Q: An isoleucine on a loop of the target, the ATPase component of an ABC-type cobalt transport system, sits amid a cluster of nanobody side chains. What surrounds it?

Target sequence: MIEARDVLVTYDDTVAVDRVSLTIPDGQWVILAGANGSGKTSLVRTFNGLVSVESGEVAINGTPVTEDLVAARTAVAMVFQHPRDQIVAPTVEGDVAFGPANLGLSRESIQDRVRESLAAVEMTGRESARIDALSGGERARVAIAGALAMQPDHLVLDEPFAGLDESARFAVLDRLERYQPLELGS

Starting nanobody: QVQLVESGGGLVQAGDSLTLSCAASGRTSNTNVMGWFRQHPGKEREFVASILVKTDMTYYADSVKGRFTISRDDVKNMVYLQMNSLKPEDTAVYYCAALVLNLRPGGPPYTQYWGQGTQVTVSS

Backbone model:
Amino acid sequence: MIEARDVLVTYDDTVAVDRVSLTIPDGQWVILAGANGSGKTSLVRTFNGLVSVESGEVAINGTPVTEDLVAARTAVAMVFQHPRDQIVAPTVEGDVAFGPANLGLSRESIQDRVRESLAAVEMTGRESARIDALSGGERARVAIAGALAMQPDHLVLDEPFAGLDESARFAVLDRLERYQPLELGS
Amino acid sequence: QVQLVESGGGLVQAGDSLTLSCAASGRTSNTNVMGWFRQHPGKEREFVASILVKTDMTYYADSVKGRFTISRDDVKNMVYLQMNSLKPEDTAVYYCAALVLNLRPGGPPYTQYWGQGTQVTVSS
């Protein structure tokens, strides 16, 4: 459950989110943001603490984001690609394993999550492939697999498909059918 | 607020071994990954090796696999790169890097810190 209460977000002197309250009930949601305005994107980025609130509060599963940032980022996984110079493994397996490894899971559990997450994005058998040899569409699928490997309650798709054409975007979203789509601010 | 200081670089002959060290200081408790990049003259930095702090899982570039070994010492806050069977192609500036969890909202989830680099030169 995501609970936003009177959330205010400002950038310098500009109000991006003006005291918005909302509740996203329990369930697995794919939260679609960034389509129609900076306000929606800014609000969604408060759910995992990527953006700070000026006032109000965001709580994930009953815990304020500011009290347990790791729990918020585990429950609400943002899909993004790692920068090329970030010290992360050079292979698909290593990139997807990064999040679960930081949770301190057993190596066996990490391997299972990597396998399942890659299958969900049609990247089965690509574990040993090099990140720097992937196409843009393949890198986007690996980024989604990395988020899925955290086994989140909610998946956030922010400007994350900027490198995908529309057909690849639809194909990836179709594979995420176990999540319920949610467009904010329609 | 993590500082990284590399040491152990130098001039060696092909086939020699060399150990690089990286001393980490500051707020090291939230460090999730440590490792090494290298930069050949006129080229972009490339990944060499990494170690995941919580699991000790290690990863290597194909070009160094079997010859280089990354390890760390938690007590000393040190990361090491043991480089065996060195080749002229290993000549580069080697950089220590650390990926640290950002516990403050309003920024990227991780911050990467870099050392200043240490030169390794392998003569034929």

A: That residue is the target's I87, numbering sequentially along each chain rather than by an antibody scheme. The binder's V33, F37, F47, S50, A97 and Q112 all touch it. Nearby, a target helix presents F98, A101 and N102 to the binder's CDR loops. All structures and binding effects here are model predictions, not experimental findings.

Q: The first step substitutes P to N at position 105, in CDR3. What happens?

A: Predicted affinity is essentially unchanged, so the parent, the best design so far, stays. The proline rests against the target's G49 and S52, while asparagine touches only S52. The ring appears dispensable.

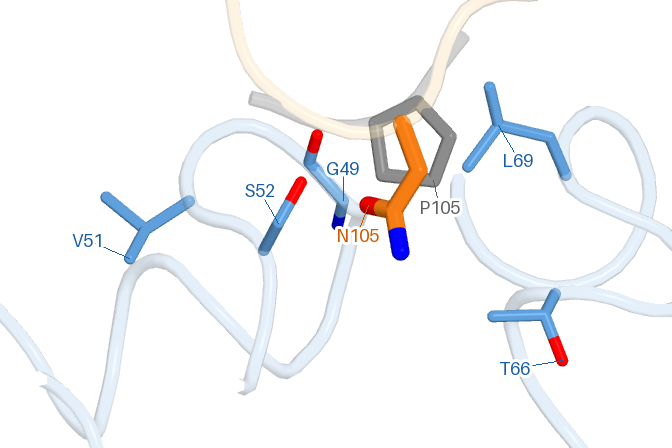
P to N at position 105 near the target's G49 and S52, with the old side chain gray, the new one orange and target residues blue. These views use one predicted model apiece and draw its polar contacts as dashes; the text follows the consensus of the predictions, so the two can differ.

Q: What about L to M at position 99, also in CDR3?

A: The modelled interaction gets much weaker, and the substitution is dropped. Leucine packs against the target's Q86 and F98. With methionine there is no reliable pose to inspect, but a flexible, unbranched chain may fill that space less well.

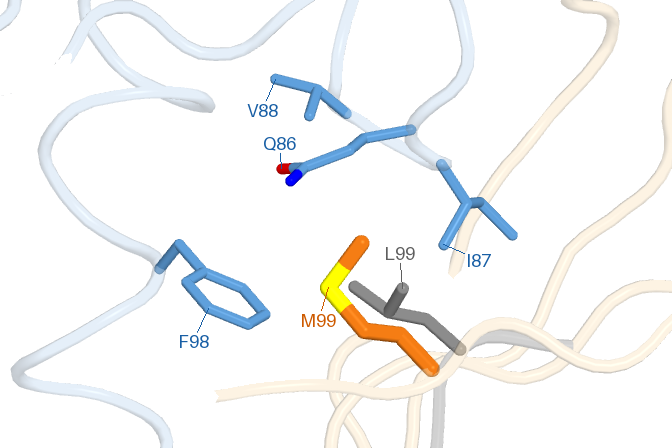
L to M at position 99, with the target's Q86, I87 and F98.

Q: And N to L at position 32, in CDR1?

A: Predicted affinity increases, and this design becomes the parent. Both side chains lie against the target's N102, and the binder's Y110 loses its hydrogen bond to that residue. The contacts don't explain the gain, though leucine may be easier to bury than a polar amide.

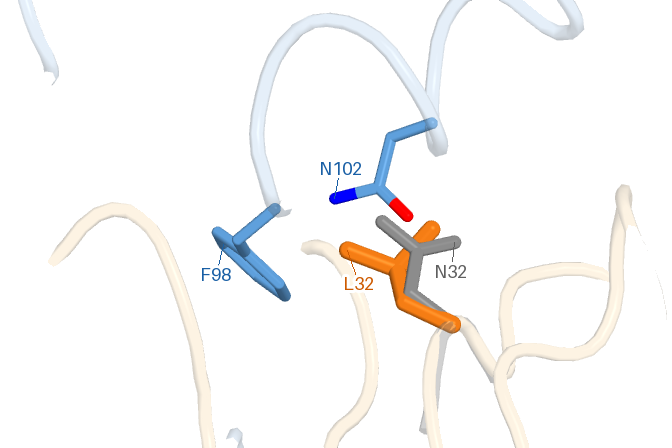
N to L at position 32, beside the target's F98 and N102.

Q: Next door, how does V to L at position 33 fare?

A: It makes the modelled interaction much weaker and is not kept. Leucine touches the target's I87 and F98 just as valine does, and the binder's L52 now reaches F98 too. Nothing is visibly lost, so crowding by the longer side chain is only a possibility.

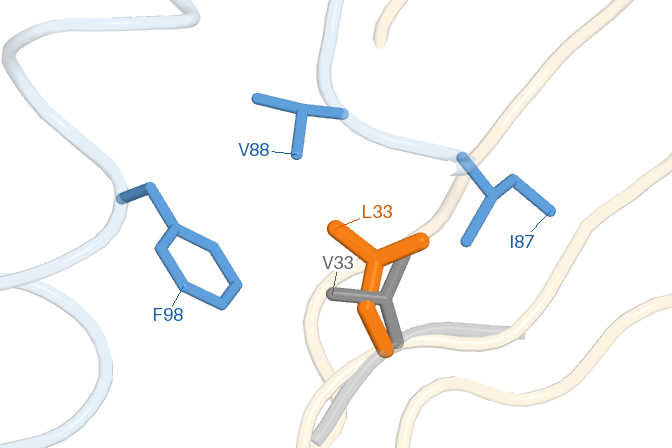
V to L at position 33, with the target's I87 and F98.

Q: What does T to I at position 31 do?

A: Predicted affinity holds about level, and the parent stands. Neither residue at this CDR1 position makes lasting contact with the target, so the added hydrophobic surface presumably has nothing to cover.

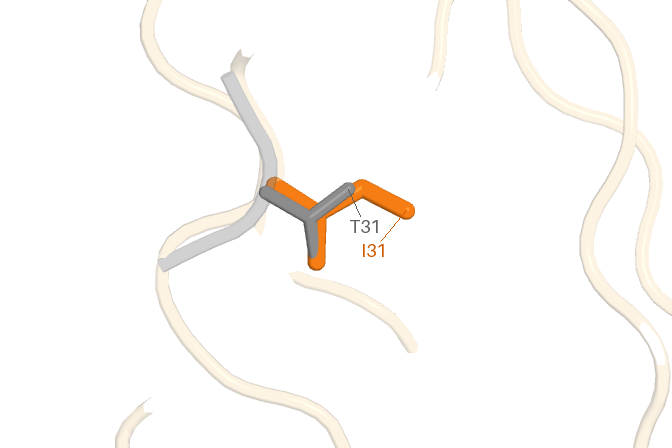
T to I at position 31, with no target residue close enough to be drawn.

Q: Back in CDR3, what comes of L to I at position 103?

A: The modelled interaction hardly changes, and leucine stays. It grazes the target's L69 and V70, whereas isoleucine grazes only L69. Such light contact probably cannot distinguish the isomers.

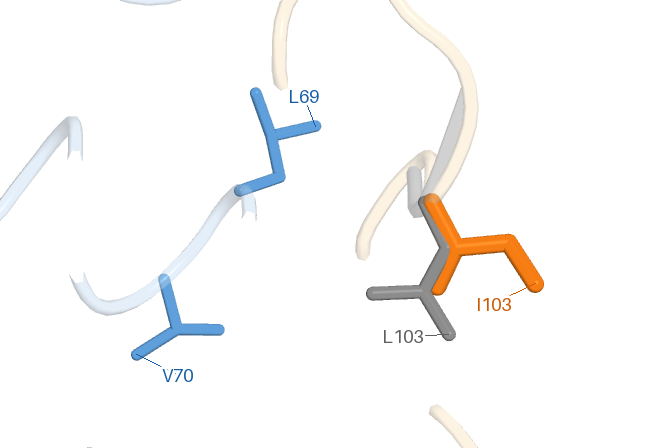
L to I at position 103, near the target's L69 and V70.

Q: And L to F at position 101 in the same loop?

A: Predicted affinity decreases sharply, so the parent is retained. Leucine only brushes the target's V70 and R73, while phenylalanine packs against them. The backbone of the binder's P105 and G106 also gains hydrogen bonds to the target's S52. Those additions don't account for the decline, although they hint that the ring shifts CDR3.

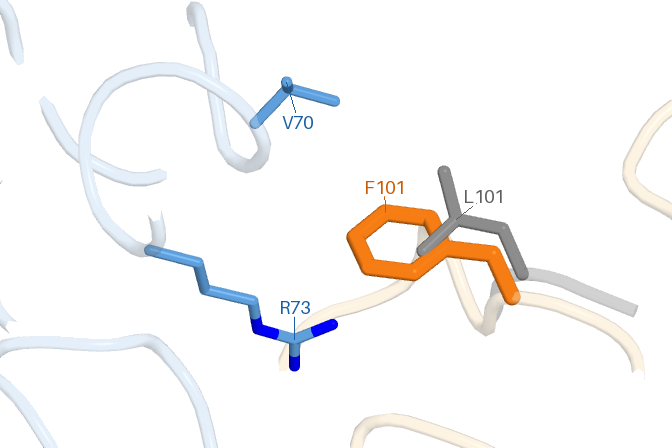
L to F at position 101, facing the target's V70 and R73.

Q: Position 32 now holds leucine. What happens with L to I there?

A: The modelled interaction gets weaker, and leucine remains. Isoleucine keeps the contact with the target's N102 and adds F98. Since leucine outperforms both asparagine and its own isomer, shape probably matters as well as hydrophobicity. Isoleucine branches closer to the backbone and may sit less comfortably.

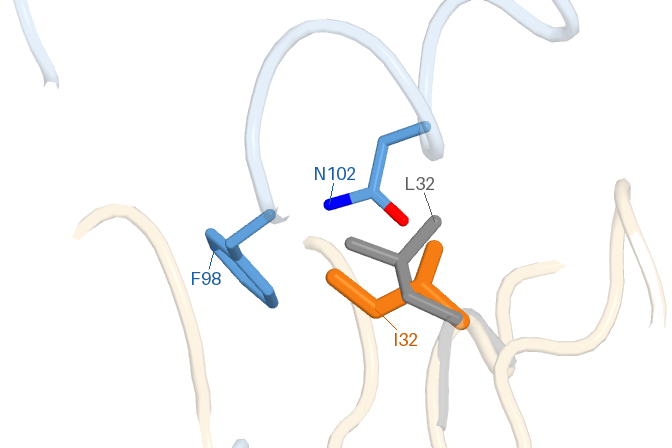
L to I at position 32, next to the target's F98 and N102.

Q: In CDR2, what is the effect of Y to F at position 59?

A: A large decrease in predicted affinity follows, and the substitution is discarded. In the parent, tyrosine lies against the target's A89 and G94 and hydrogen-bonds to E93. Phenylalanine preserves the packing but loses the bond. Meanwhile, the target's I87 gains contact with the binder's L99 and loses it with S50. As only a hydroxyl is removed, its bond to E93 is the likely difference.

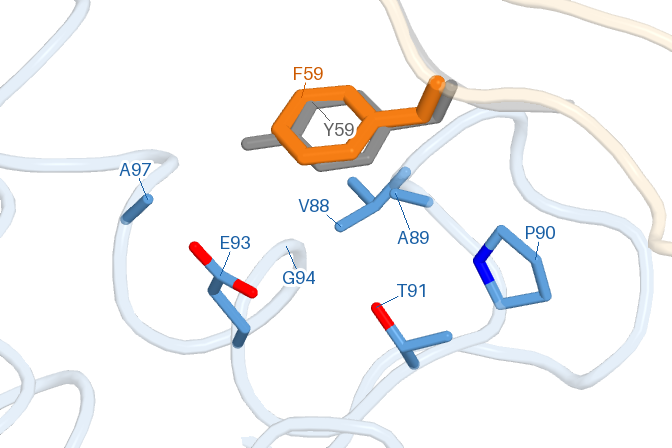
Y to F at position 59, with the target's A89, E93 and G94.

Q: How about A to P at position 98, near the base of CDR3?

A: The modelled interaction becomes far weaker, so alanine stays. It only skims the target's I87, and the proline variant cannot be placed with confidence. Proline restricts the backbone and lacks an amide hydrogen, so it may disturb the strand that positions the binder's A97 and L99.

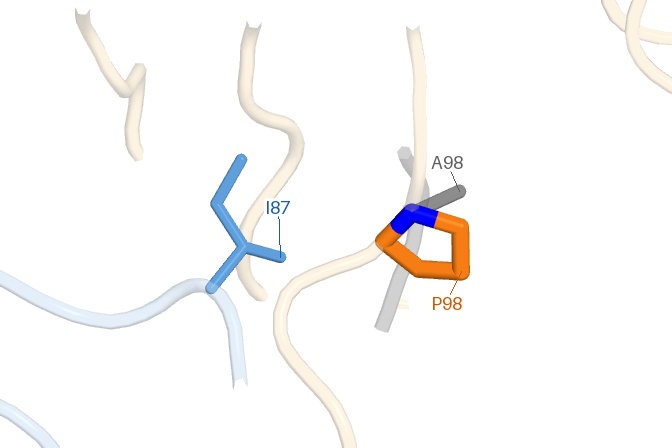
A to P at position 98, laid onto the parent's pose beside the target's I87.

Q: What does Y to L at position 59 give?

A: Predicted affinity decreases steeply, leaving the parent in place. No dependable pose emerges. Leucine has neither the flat ring that covers the target's A89 and G94 nor a hydroxyl for E93, which plausibly explains the loss.

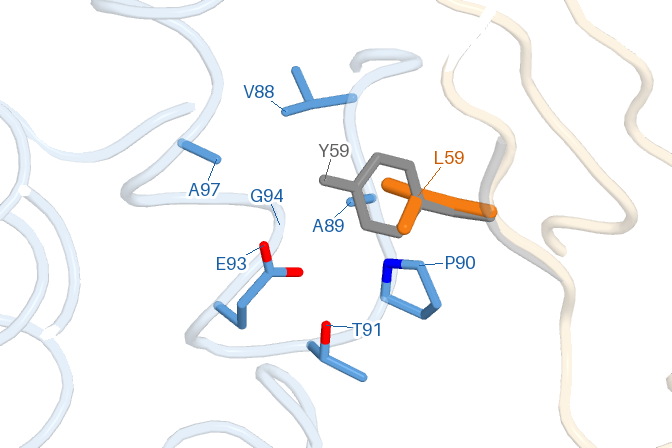
Y to L at position 59, laid onto the parent's pose near the target's A89, E93 and G94.

Q: And L to F at position 99?

A: This makes the modelled interaction much weaker and is set aside. The binding pose is uncertain, so nothing can be said of new contacts. Taken with methionine, the result suggests that the space by the target's Q86 and F98 suits leucine's shape rather than any hydrophobic group.

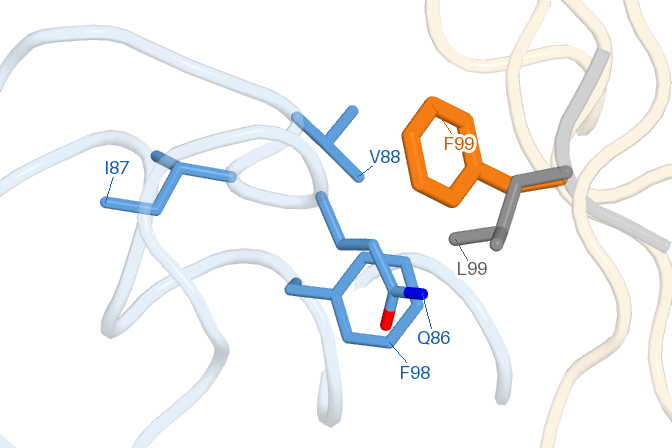
L to F at position 99, with the target's Q86, I87 and F98.

Q: What follows from R to K at position 104, in CDR3?

A: There is no appreciable change in predicted affinity, and arginine is kept. Both side chains are positively charged and make only glancing contact with the target's L69 and R73, so little seems to depend on the choice.

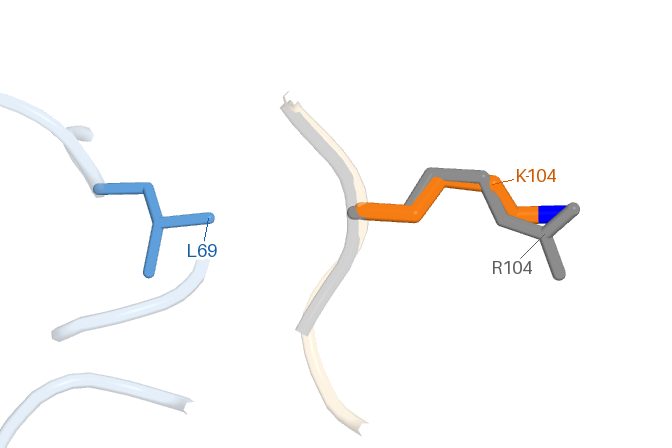
R to K at position 104, near the target's L69.

Q: How does Y to N at position 59 turn out?

A: The modelled interaction gets far weaker, with no trustworthy pose, and tyrosine stays. Asparagine can form hydrogen bonds, but is probably too short to reach the target's E93 or cover A89 and G94. Alongside phenylalanine and leucine, it suggests a need for both ring and hydroxyl.

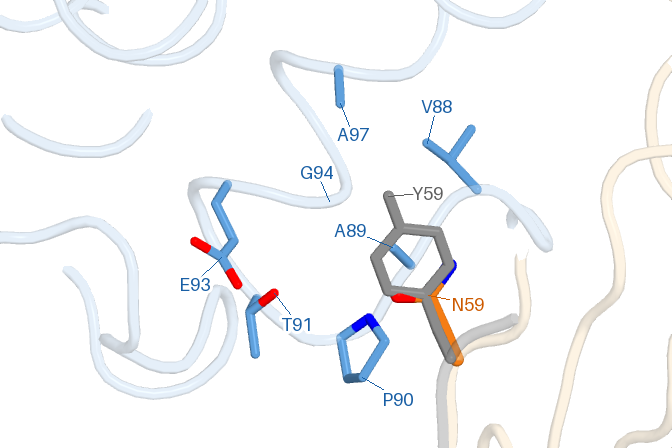
Y to N at position 59, with the target's A89, E93 and G94.

Q: Also in CDR2, what about L to Y at position 52?

A: Predicted affinity increases, making this the new parent. Leucine packs against the target's A101. Tyrosine keeps that contact, adds F98, and hydrogen-bonds to the target backbone at A89 and G94. The binder's Y59 now packs against E93 as well, while its S50 gives up a hydrogen bond to the backbone of the target's V88. The gain probably comes from a ring that lies along the helix and delivers a hydroxyl to backbone partners.

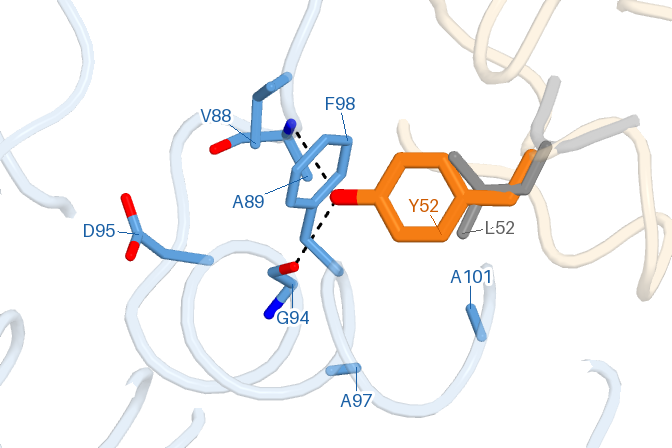
L to Y at position 52, among the target's A89, G94, F98 and A101.

Q: And P to R at position 109, in CDR3?

A: The modelled interaction gets much weaker, and proline is retained. In the parent it rests on the target's L50, but arginine finds no stable partner. Other contacts disappear too: the binder's F37 leaves Q86, its S50 leaves I87, and its Y52 loses the bond to A89. Such scattered losses suggest that proline shapes CDR3 and helps seat the whole nanobody.

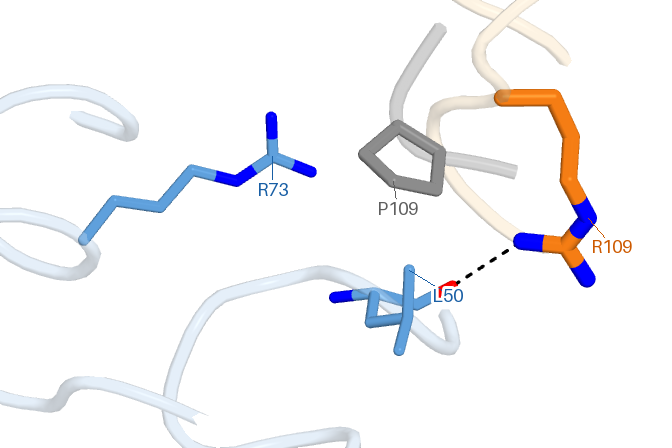
P to R at position 109, near the target's L50 and R73.

Q: Which design is best overall?

A: The one carrying N to L at position 32 and L to Y at position 52. Its predicted affinity is far higher than the starting design's, and its interface is modelled with confidence.

Final nanobody: QVQLVESGGGLVQAGDSLTLSCAASGRTSNTLVMGWFRQHPGKEREFVASIYVKTDMTYYADSVKGRFTISRDDVKNMVYLQMNSLKPEDTAVYYCAALVLNLRPGGPPYTQYWGQGTQVTVSS

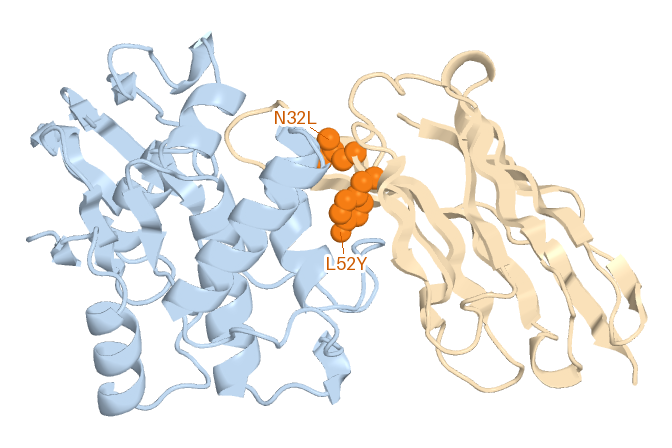
The final complex, with the target pale blue, the binder pale orange and the side chains that differ from the start as orange spheres.

Q: So what does this target want from a binder?

A: The predictions favor close-fitting hydrophobic side chains around the target's I87 and F98: the binder's V33 and L99, supported by the untested F37 and F47. They favor leucine at position 32 against the target's N102, and tyrosines at 52 and 59, which combine packing with hydrogen bonds to the backbone of the target's A89 and G94 and to E93, respectively. In CDR3 they favor keeping A98 and P109. Binder positions 31, 103, 104 and 105 tolerate the substitutions tried, without predicted gain.

They disfavor bulkier residues at binder positions 33, 99 and 101, methionine at 99, isoleucine at 32, proline at 98, arginine at 109 and loss of the hydroxyl at 59. Extra contacts alone do not make the modelled interaction stronger, and the side chain's shape and polarity appear to have to match the spot.